# Shaping a nanobody against a response regulator

Our target is a response regulator from Methanoregulaceae.

Target sequence: MALILIVEDNETIADSLSFFVKNFARYNTLVANSAEVAYDTLRKGVIPDLIILDIRLPGMDGIDFLSKIHRDTRLKKIKVIIHSSLPVDKVREDLEKRNIFIHHILEKPSSPGDLIATIQEALKENRKE

Starting nanobody, numbered sequentially along the chain: QVQLVESGGGLVQPGRSLRLSCAASGYISDDYAMAWYRQAPGKQRELVASIYLKDQTAYADSVKGRFTISRDNGKNTVYLQMNSLKPEDTAVYYCNVEMQDYWGQGTQVTVSS

Every structure here is computed rather than measured, and each change in binding reflects how a structure prediction model rates that variant's interface.

## CDR2 and CDR3 around the target's Phe20

We begin in the binder's CDR2 with Y52I, a swap that is predicted to be harmful. In the starting design, Tyr52 rests against the target's Phe20, Phe24, Pro112 and Ile116, a nonpolar patch that suits a broad aromatic ring. With isoleucine, the model cannot place the binder reliably, so we have no new contacts to compare. The starting design remains the parent, meaning the best so far, on which the next swap is made.

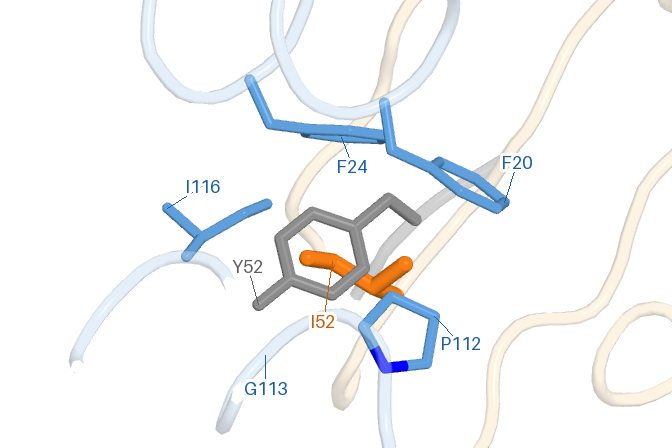
The Y52I swap, with the old side chain in gray, the new one in orange, and the target's Phe20, Phe24, Pro112, Gly113 and Ile116 in blue. Here and below, any dashes link polar atoms that lie close in one sampled model; only those that persist from model to model count as bonds in the text.

Now move to CDR3, where M99F is predicted to be very helpful. The binder's Met99 lies against the target's Ser16, Leu17, Phe20, Pro112 and Leu115, and its backbone hydrogen-bonds to Ser16. Phe99 keeps all of this, although its neighbour Glu98 stops packing against Ser16. Since the partners at position 99 are unchanged, the likely explanation is fit: a larger, more rigid ring may fill this mostly hydrophobic pocket better than a flexible chain. This design becomes the parent.

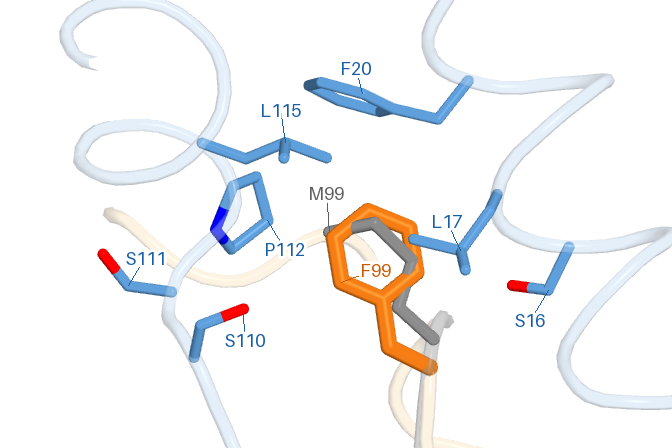
M99F among the target's Ser16, Leu17, Phe20, Pro112 and Leu115.

Back in CDR2, the next design carries Y52L, and the prediction is that it is very harmful. Leu52 still reaches the target's Phe20, Phe24 and Pro112, but it gives up Ile116 and the hydrogen bond that Tyr52 makes, in this parent, to the backbone of Gly113. Elsewhere, the binder's Leu47 picks up Ser16, while its Ala33 leaves Phe20, Ser50 leaves Phe19, and Phe99 loses its backbone hydrogen bond. The smaller side chain seems to change how the whole binder sits. We keep tyrosine.

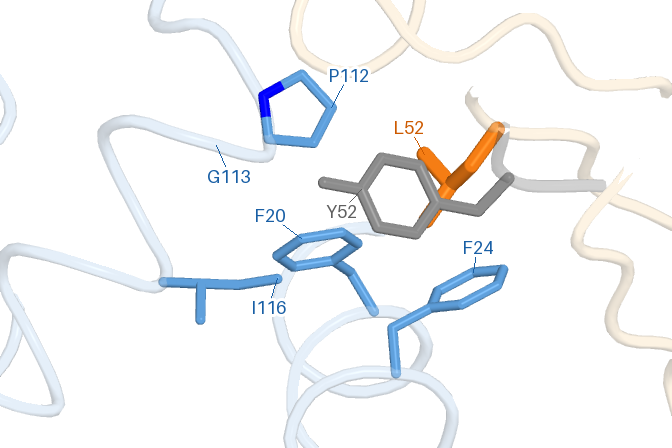
Y52L beside the target's Phe20, Phe24, Pro112, Gly113 and Ile116.

## CDR3 along the target's first helix

What about E98M? This swap is predicted to be helpful. The binder's Glu98 offers a hydrogen bond to the target's Ser16, whereas Met98 lies against both Ser16 and Phe20. The backbone hydrogen bond from the binder's Phe99 to Ser16 goes too, so the design improves while shedding polar bonds. Presumably a nonpolar chain suits the edge of Phe20 better than a charged group, which is costly to take out of water. The parent now carries M99F and E98M.

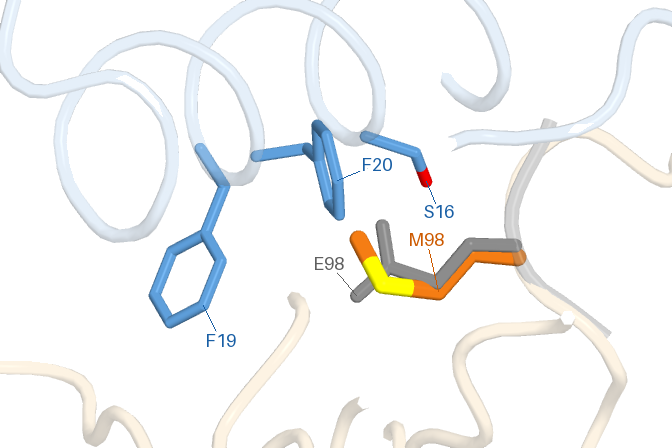
E98M with the target's Ser16, Phe19 and Phe20.

A little further along the loop, D101S is predicted to be harmless. The binder's Asp101 hydrogen-bonds to the target's Asn10 and sits against Asn10 and Ile13. Serine only grazes Ile13, and the binder's Tyr37 gains a contact with the target's Thr12. The aspartate's interactions appear to be worth little, or to be easily offset. With nothing gained overall, the parent stays.

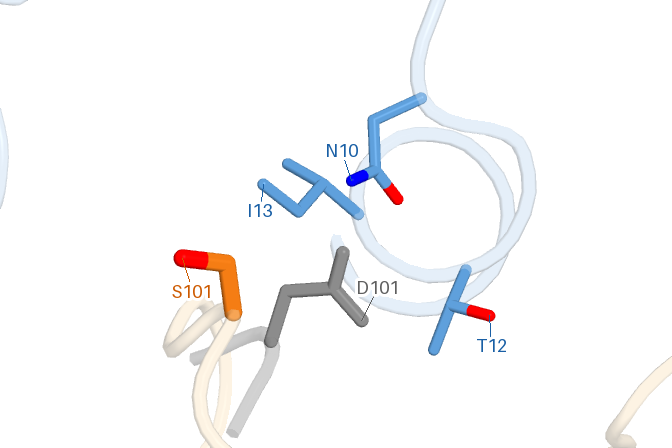
D101S near the target's Asn10, Thr12 and Ile13.

We return to position 98 with M98Q, which comes out as harmful in the prediction. Glutamine trades methionine's packing against the target's Ser16 and Phe20 for hydrogen bonds to the side chain and backbone of Ser16. The binder's Phe99 even recovers its backbone bond. Notice that glutamine is neutral, so glutamate's charge is probably not the whole story. Both comparisons suggest that nonpolar contact with Phe20 is worth more here than hydrogen bonding to Ser16. Met98 stays.

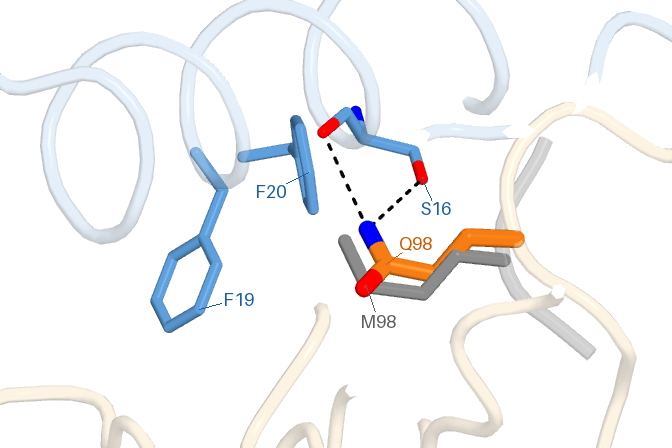
M98Q with the target's Ser16, Phe19 and Phe20.

Next door, F99Y adds a single hydroxyl group, and it is predicted to be very harmful. Tyr99 holds on to the target's Ser16, Leu17 and Phe20 but loses Pro112 and Leu115, so it no longer bridges the two target helices. Methionine and phenylalanine both span that gap. A reasonable reading is that the pocket has neither the room nor a good partner for a polar tip. The parent keeps Phe99.

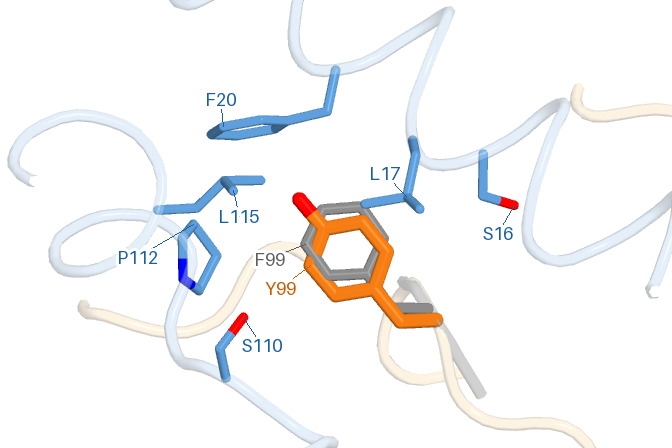
F99Y among the target's Ser16, Leu17, Phe20, Pro112 and Leu115.

## CDR2 against the target's Phe19 and Phe24

Our next design has S50I in CDR2, a swap predicted to be harmful. The binder's Ser50 touches the target's Phe19 and Phe24, and isoleucine touches the same rings. The differences lie elsewhere. The binder's Ala33 loses Phe20, its Tyr37 gains Thr12, and its Phe99 leaves Pro112 while picking up His83 and Pro109. Isoleucine looks like a good chemical match for aromatic rings, but its bulk may nudge the binder out of its better position. We stay with serine.

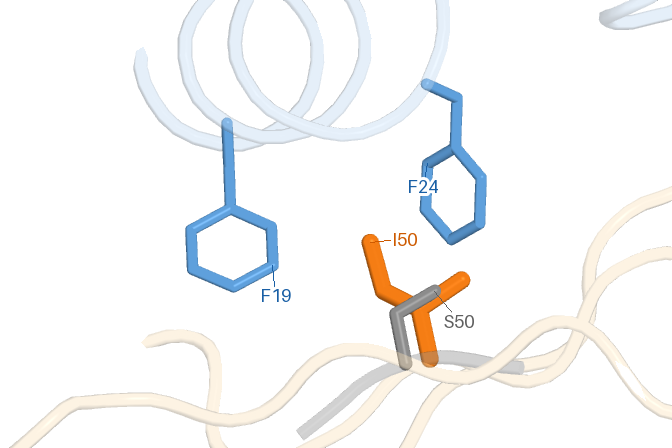
S50I facing the target's Phe19 and Phe24.

Nearby, the model predicts A58L to be very harmful. Like alanine, Leu58 meets the target's Phe19, Asn23 and Phe24, so the extra atoms find no new partner. Meanwhile the binder's Tyr37 loses its hydrogen bond to Ser16, its Ser50 comes off Phe19, and its Met98 comes off Phe20. Alanine probably lets the surfaces approach closely, where leucine acts as a wedge. Ala58 is retained.

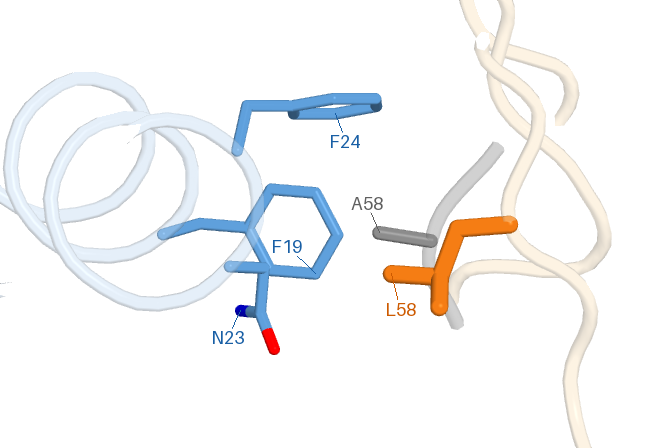
A58L facing the target's Phe19, Asn23 and Phe24.

Now take S50D. This one is predicted to be very harmful. Aspartate contacts the target's Phe19 and Phe24 just as serine does, and the only other change is that the binder's Tyr37 reaches Thr12. The contacts alone do not explain so large a drop. Chemistry offers a possibility: a carboxylate pressed against aromatic rings loses water and finds no positive charge in return. The parent is unchanged.

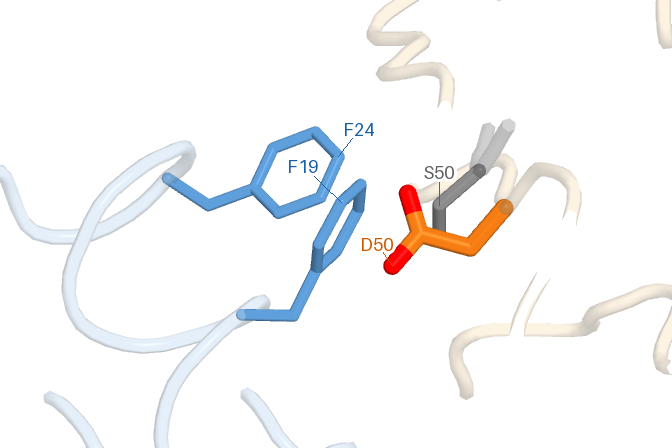
S50D facing the target's Phe19 and Phe24.

## CDR1 and CDR2 near the target's Pro112

Turning to CDR1, we have Y32N, which is predicted to be helpful. In the parent, the binder's Tyr32 only brushes the target's Pro112, and Asn32 does the same, so the contacts give us no explanation. A smaller polar residue might suit the loop's shape or its exposure to water, but that is conjecture. Y32N joins E98M and M99F in the new parent.

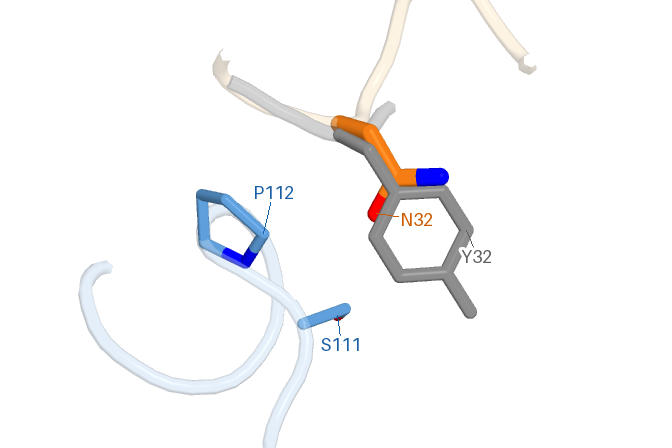
Y32N near the target's Ser111 and Pro112.

On that parent, Y52N is predicted to be very harmful. The binder's Tyr52 covers the target's Phe20, Phe24, Pro112 and Ile116, and with asparagine the model finds no convincing arrangement of the complex. We can only infer that a short polar amide is a poor substitute on so hydrophobic a surface. Tyrosine stays.

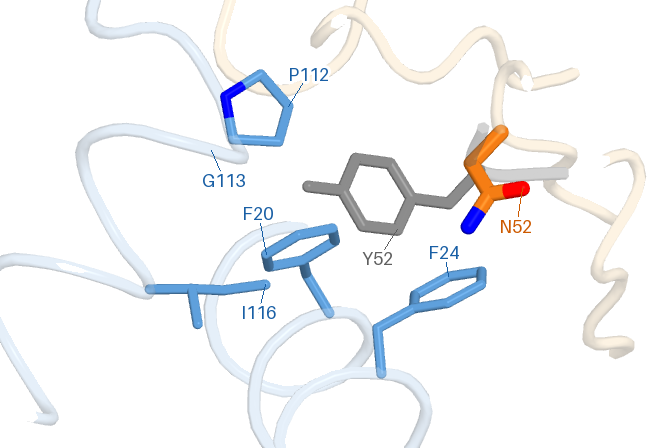
Y52N beside the target's Phe20, Phe24, Pro112, Gly113 and Ile116.

## The rim and the aromatic patch

In CDR3, D101G is harmless according to the prediction. The binder's Asp101 hydrogen-bonds to the target's Asn10 and leans on Ile13, while glycine makes no lasting contact. Over in CDR1, the binder's Asp31 gains a hydrogen bond to the backbone of the target's Gly113, but also comes near the like charge of Asp114. These effects may cancel. Taken with the serine design, this suggests that position 101 contributes little. The swap is not carried forward.

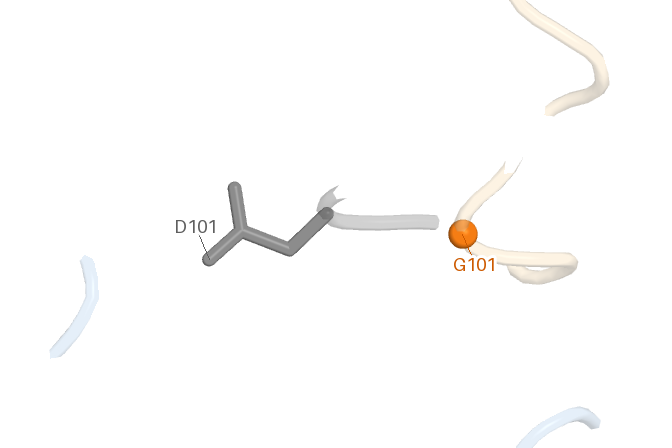
D101G, with the old binder laid onto the new pose and no target residue close enough to be drawn.

The next design puts a charge into CDR2 with Y59D, and it is predicted to be harmless. Tyrosine and aspartate both merely skim the target's Phe19, and the binder's Gln44 gains a contact with the target's Glu11. Compare this with aspartate at position 50: here the charge can probably remain in water. We keep the parent.

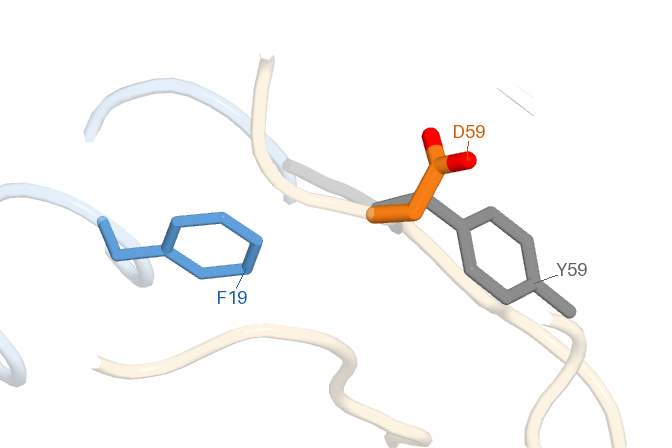
Y59D near the target's Phe19.

Now consider Y52I again, this time alongside Y32N, E98M and M99F. Here it is predicted to be harmless. Ile52 keeps tyrosine's contacts with the target's Phe20, Phe24 and Pro112 but misses Ile116. The binder's Leu47 gains Ser16, while its Ala33 and Met98 lose Phe20 and its Phe99 loses Pro112. Those changes do not explain why the design holds up. The same swap is harmful in the starting design, so perhaps the accumulated swaps leave the interface less dependent on Tyr52, though we cannot say which is responsible. The parent stays.

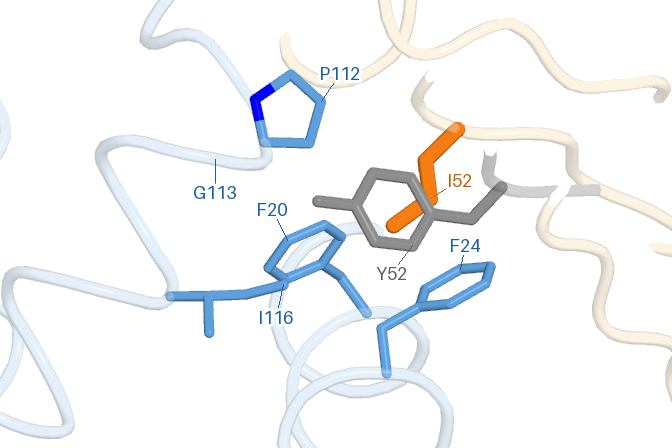
Y52I with the target's Phe20, Phe24, Pro112, Gly113 and Ile116.

## The whole interface

The best design overall carries Y32N, E98M and M99F. It is predicted to bind far better than the start, and its interface is modelled with confidence.

Its sequence: QVQLVESGGGLVQPGRSLRLSCAASGYISDDNAMAWYRQAPGKQRELVASIYLKDQTAYADSVKGRFTISRDNGKNTVYLQMNSLKPEDTAVYYCNVMFQDYWGQGTQVTVSS

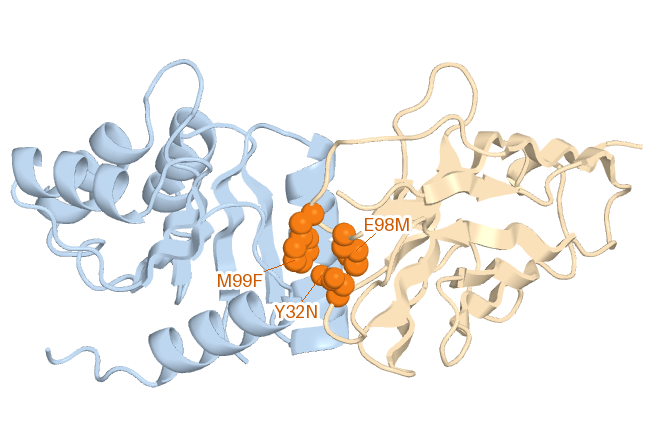
The final complex, with the target in pale blue, the binder in pale orange, and side chains that differ from the start as orange spheres.

So what does this target want? The predictions favor nonpolar side chains fitted closely around its Phe20. On the binder, that means phenylalanine at 99, reaching across to the target's Pro112 and Leu115 with no hydroxyl at its tip, and methionine at 98 in preference to a hydrogen-bonding glutamate or glutamine. At 52, tyrosine is the dependable choice: leucine and asparagine fare badly, and isoleucine is tolerated in only one of the backgrounds tried.

Opposite the target's Phe19 and Phe24, the predictions favor small, uncharged residues, the binder's Ser50 and Ala58. At the binder's rim they prefer asparagine to tyrosine at 32 and are indifferent to the swaps tried at 59 and 101. What they advise against is bulk where the surfaces already meet, charge pressed onto the aromatic rings, and hydrogen bonds bought at the expense of hydrophobic packing.